The starting design was a nanobody directed at a bacterial acyl carrier protein. It sat with all three CDR loops against a largely helical, acidic surface.

Target sequence: MNDQMSLSNEIQTKVNDLFIKGFEIPSEKLTPTASLYEDLGLDSLDAVDMLVHLEETFKIKVDGERLMEVRTLQNVYDLVAEVARNAGSETVAQHAPALTANV

Starting design: QVQLVESGGGSVQAGGSLRLSCAASGVTSGIRRMGWFRQAPGKQREFVAAIIRIGGYTYYADSVKGRFTITRDNAKNTMYLQMDSLKPEDTAVYYCNAKRRDSSGNPLSYWGQGTQVTVSS

Residues are numbered sequentially along each chain, without an antibody numbering scheme. All structures and changes in binding were computed from modelled interfaces, and none was measured.

The binder's R32 and R33 in CDR1, with K99 in CDR3, formed salt bridges within the target's acidic cluster of D43, D46 and D49. In CDR2, Y57 and Y59 lay along the helix bearing the target's V52, while R53 paired with the target's E24. Framework residue F47 covered the target's L45, and CDR3 reached the loops around the target's I25 and G41.

The predicted verdict on Y59T, in CDR2, was greatly reduced binding. The tyrosine had rested on the target's L45, V48, D49 and V52 and hydrogen-bonded to D49. With threonine, no reliable pose emerged. Threonine has a hydroxyl too, but is probably too short to cover this patch.

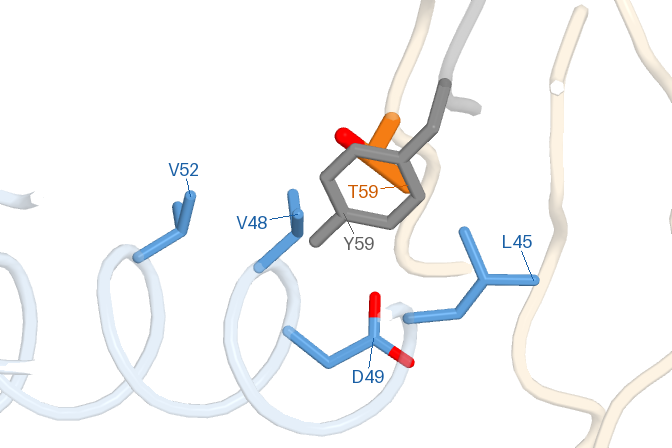
Y59T beside the target's L45, V48, D49 and V52, with the old side chain gray, the new one orange and target residues blue. Dashes in these pictures mark polar contacts in a single prediction; a bond that most other predictions lack is treated as absent in the text.

With Y59H, modelled binding dropped sharply. Histidine kept the hydrogen bond to the target's D49 and still touched V48, but no longer reached L45 or V52. The binder's R32 also lost its bonds to the target's G22 backbone and D49. The hydrogen bond apparently could not suffice without tyrosine's broad nonpolar coverage.

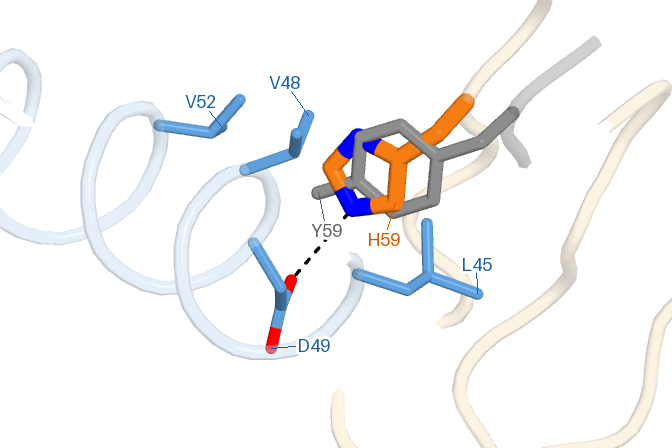
Y59H with the target's L45, V48, D49 and V52.

Next came R33K in CDR1, and predicted binding worsened greatly. Arginine had bridged the target's D43 and D46 while lying against L45, and the lysine variant could not be placed with confidence. Since the charge was preserved, arginine's reach and its flat, multi-donor guanidinium group probably mattered.

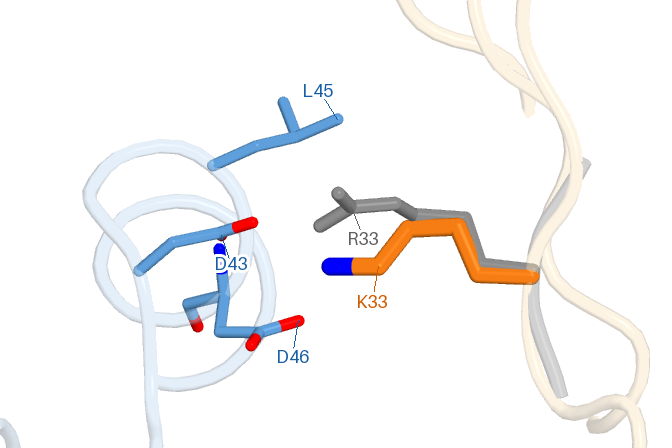
R33K overlaid on the earlier pose, with the target's D43, L45 and D46.

According to the prediction, the variant combining R33Y with I52K in CDR2 bound far worse than the best design so far, still the starting one. It had no dependable pose. Tyrosine could not form arginine's salt bridges, and lysine replaced an isoleucine that had leaned on the target's D49, but their separate effects are unknown.

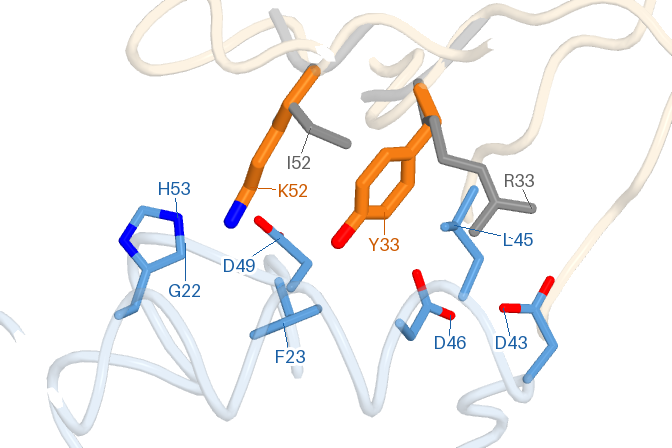
R33Y and I52K overlaid on the earlier pose, near the target's F23, D43, L45, D46 and D49.

Predicted affinity for the Y59K variant went far down, and its placement was uncertain. Lysine might in principle pair with the target's D49, but a thin, charged chain is likely a poor substitute for a ring lying over leucine and valines.

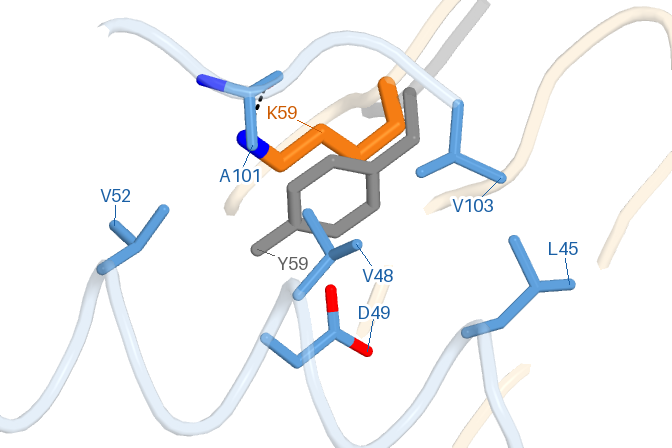
Y59K with the target's L45, V48, D49 and V52.

The computed bottom line on G105S, in CDR3, was much poorer binding. Glycine had only grazed the target's P26 and K29. Serine settled against P26, but the pose shifted and the binder's R32 lost its hydrogen bond to the target's G22 backbone. The loop may need glycine's conformational freedom.

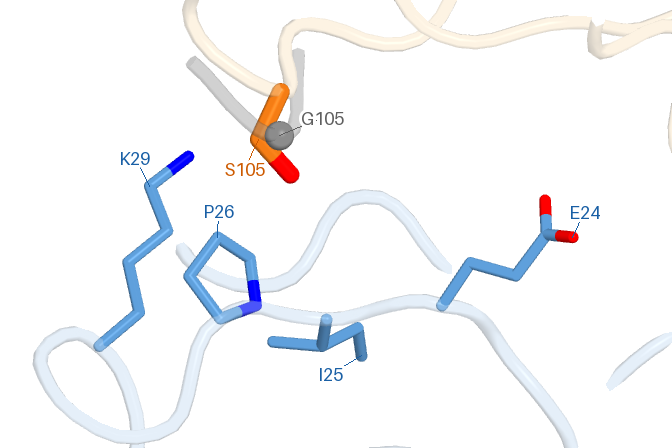
G105S near the target's E24, I25, P26 and K29.

For P107K, also in CDR3, the model's verdict was severely reduced binding. Proline had sat against the target's G41, whereas lysine left no trustworthy pose. Proline restricts the backbone, so its removal may have loosened the loop.

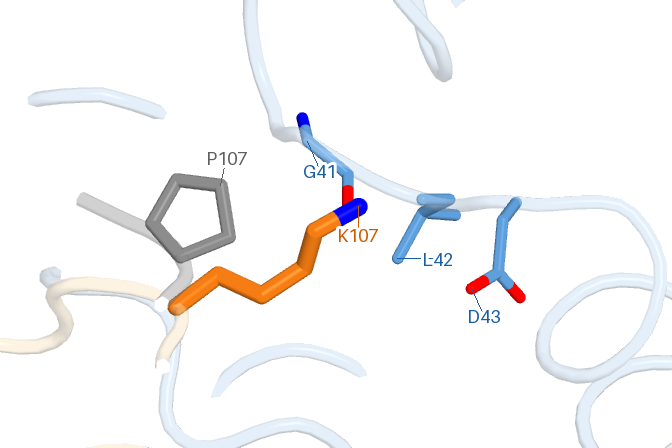
P107K with the target's G41, L42 and D43.

When K99Y was tried in CDR3, binding fell steeply in the model, and no convincing pose was found. Lysine had formed a salt bridge with the target's D43. A bulky, neutral ring presumably suited this acidic spot poorly.

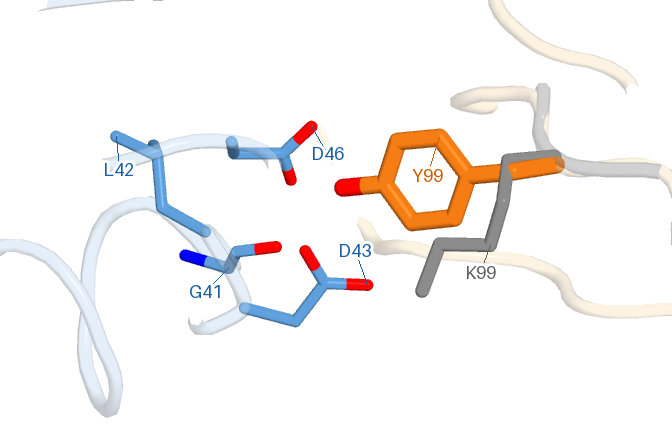
K99Y overlaid on the earlier pose, with the target's G41, L42, D43 and D46.

G30R in CDR1 came together with R101S in CDR3, and predicted binding worsened markedly. The new arginine turned a glancing contact with the target's E24 into a salt bridge. Serine, however, gave up R101's hydrogen bonds to the backbone of the target's F23 and L40, and its packing against I25. The binder's K99 gained bonds to the target's G41 backbone and D46, while R32 lost those to G22 and D49. Losing R101 is a plausible cause, though neither change was tested alone.

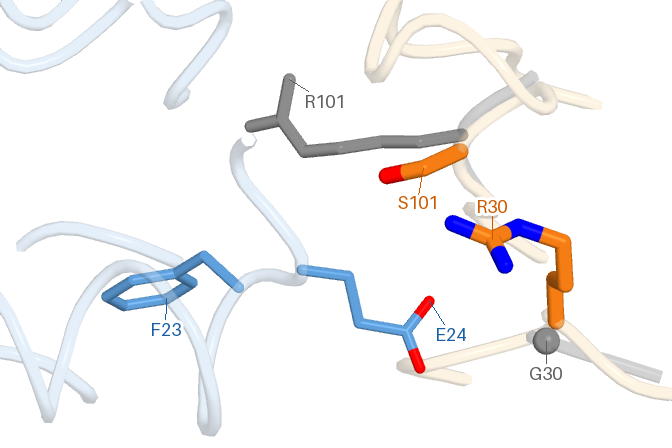
G30R and R101S with the target's F23 and E24, the old binder overlaid on the new pose.

The R33M variant was predicted to bind far worse than the best design so far, and it lacked a credible pose. Methionine offers a long nonpolar chain for the target's L45 but no charge for D43 and D46, suggesting that packing alone was insufficient.

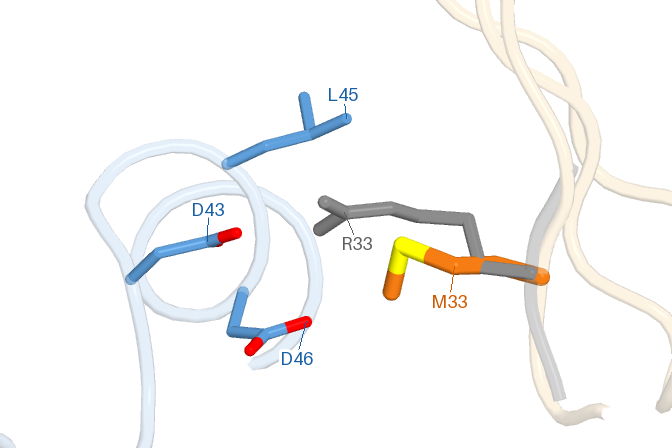
R33M overlaid on the earlier pose, with the target's D43, L45 and D46.

Predicted affinity for the variant carrying R32S and the CDR3 change S104G went down heavily. R32 had engaged the target's G22, F23, D46 and D49, whereas serine made no lasting contact. Glycine gained a backbone hydrogen bond to the target's K29, and the binder's K99 added bonds to the target's G41 backbone and D46. These gains may have been outweighed by the emptied space at position 32, but the changes were not separated.

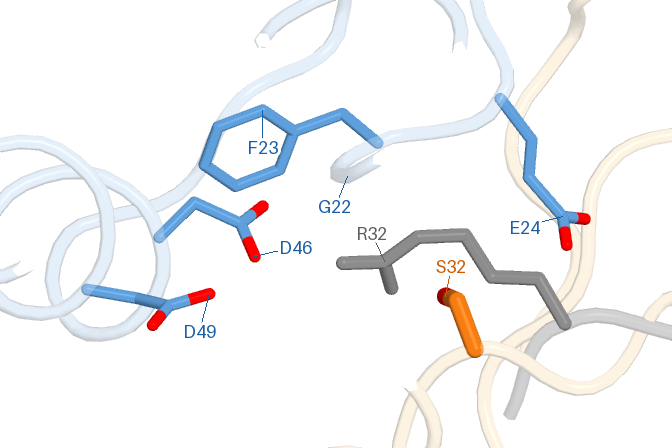
R32S with the target's G22, F23, E24, D46 and D49.

For I54Y in CDR2, the bottom line was improved predicted binding, and this became the best design so far. Isoleucine had only brushed the target's K21 and G22. Tyrosine lay against L18, K21, G22 and H53, and its backbone hydrogen-bonded to H53. A broad ring probably filled surface left uncovered before. Meanwhile, the binder's R32 lost its bonds to the target's G22 and D49, and Y57 its hydrogen bond to the target's E56, so these were apparently dispensable here.

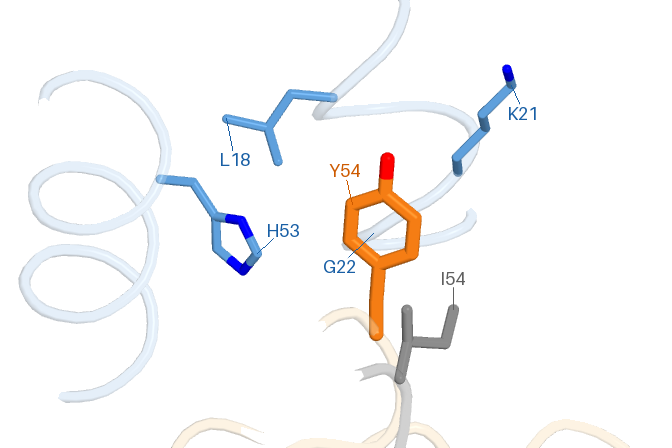
I54Y with the target's L18, K21, G22 and H53.

On this new background, the predicted verdict on P107T was greatly reduced binding. Threonine only skimmed the target's L40 and G41, losing proline's close fit on G41. The binder's Y54 also lost its backbone hydrogen bond to the target's H53, which hints at an effect beyond CDR3.

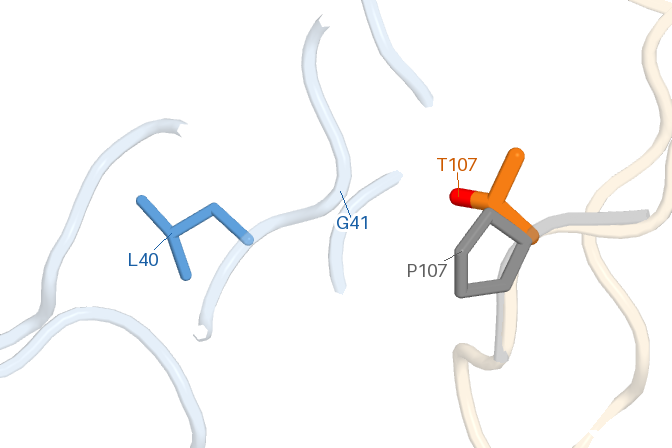
P107T with the target's L40 and G41.

With R33S, modelled binding dropped sharply and the pose was again unreliable. Serine has neither the charge to pair with the target's D43 and D46 nor the length to cover L45. Taken with lysine and methionine, it suggested that arginine's charge and shape were both needed.

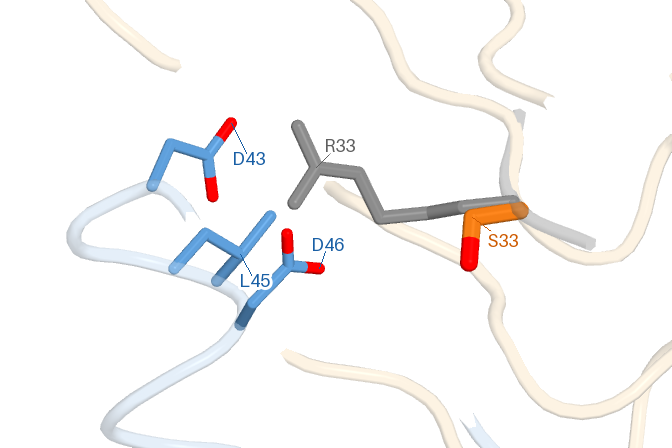
R33S overlaid on the earlier pose, with the target's D43, L45 and D46.

Next came R32Y together with I52F, and predicted binding improved, so both joined Y54 in the best design so far. At position 32, tyrosine kept the contact with the target's F23 and exchanged the salt bridge to D46 for packing and a hydrogen bond. At position 52, isoleucine had touched only the target's D49, while phenylalanine also reached F23, L45 and D46. The binder's R53 gained a hydrogen bond to the target's K21 backbone. Fuller aromatic packing probably compensated for the lost charge, though the credit belongs to the pair.

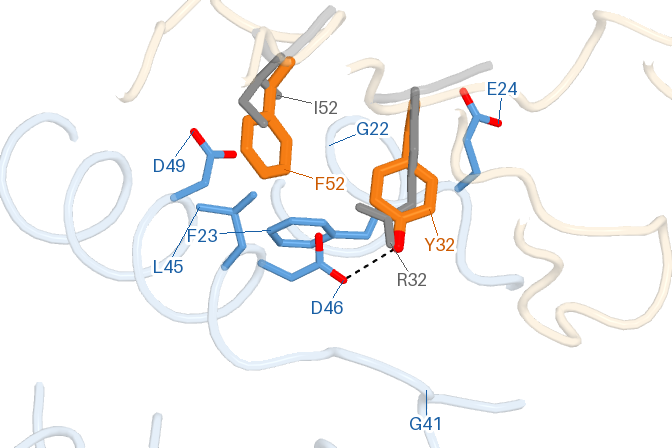
R32Y and I52F with the target's G22, F23, L45, D46 and D49.

According to the prediction, the reversion Y54I bound worse than the best design so far. Isoleucine kept the backbone hydrogen bond to the target's H53 and the contact with G22, but lost the packing against L18, K21 and H53. This pointed to the ring's coverage as tyrosine's main contribution.

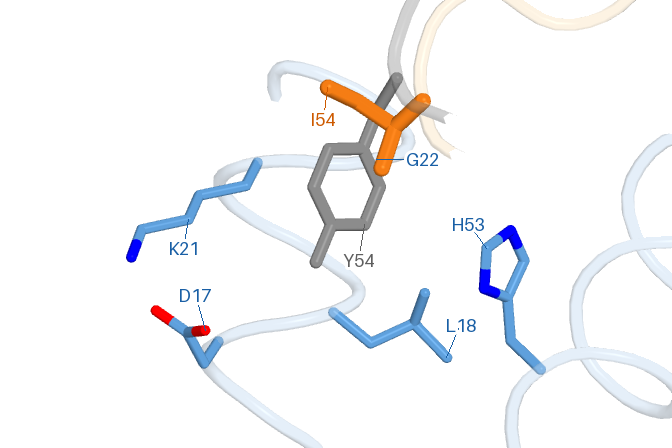
Y54I with the target's D17, L18, K21, G22 and H53.

Predicted affinity for the S104L variant stayed about the same, and the change was not kept. Serine and leucine alike made only marginal contact with the target's P26 and K29, so the extra nonpolar bulk probably had little to bury.

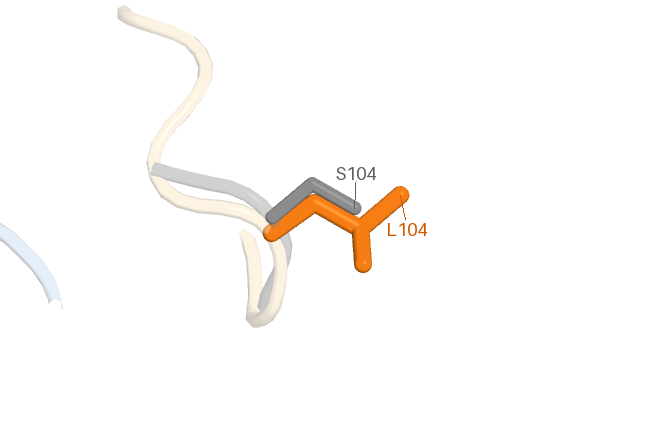
S104L, with no target residue close enough to be drawn.

The computed bottom line on P107Y was much poorer binding. Tyrosine left the target's G41 and only grazed D46, and the binder's R53 lost its hydrogen bond to the target's K21 backbone. Charged, small polar and aromatic replacements had all fared badly, consistent with a need for proline's compact, rigid shape.

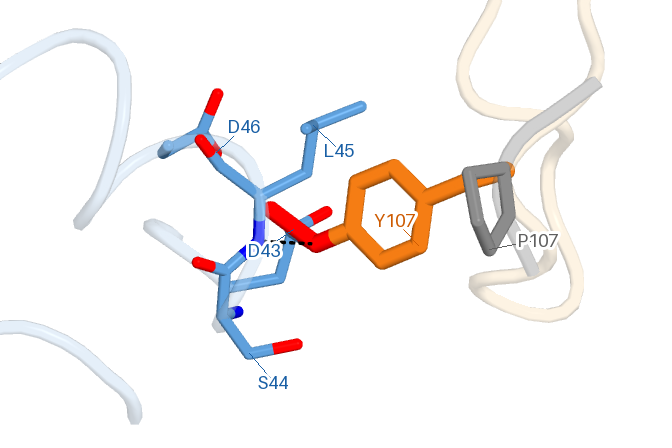
P107Y near the target's D43, S44, L45 and D46, the old binder overlaid on the new pose.

The best design overall carried R32Y, I52F and I54Y. It was predicted to bind far better than the starting design, with a confidently modelled interface.

Final design: QVQLVESGGGSVQAGGSLRLSCAASGVTSGIYRMGWFRQAPGKQREFVAAIFRYGGYTYYADSVKGRFTITRDNAKNTMYLQMDSLKPEDTAVYYCNAKRRDSSGNPLSYWGQGTQVTVSS

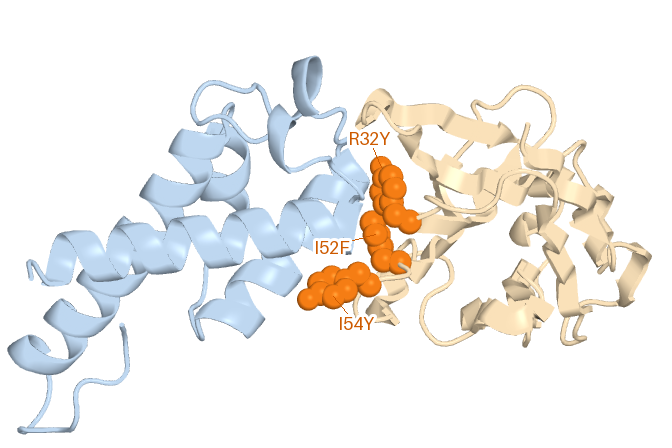
The final complex, with the target pale blue, the binder pale orange and side chains that differ from the start as orange spheres.

Against this target, the predictions favor precisely placed positive charges amid broad aromatic packing. The target's D43 and D46 call for the binder's R33, with K99 also facing D43. The helical patch of L45, V48, D49 and V52 favors the binder's Y59, and the surface around L18, K21, G22 and H53 favors Y54. Near the target's F23 and D46, the binder's Y32 and F52 are favored as a pair. In CDR3, the predictions support keeping G105 and P107, probably for loop shape, and less certainly R101, while position 104 accepts serine or leucine. They argue against replacing R33 even with lysine, giving up tyrosine's coverage at 54 or 59, and assuming that a new salt bridge will make up for lost packing or backbone hydrogen bonds.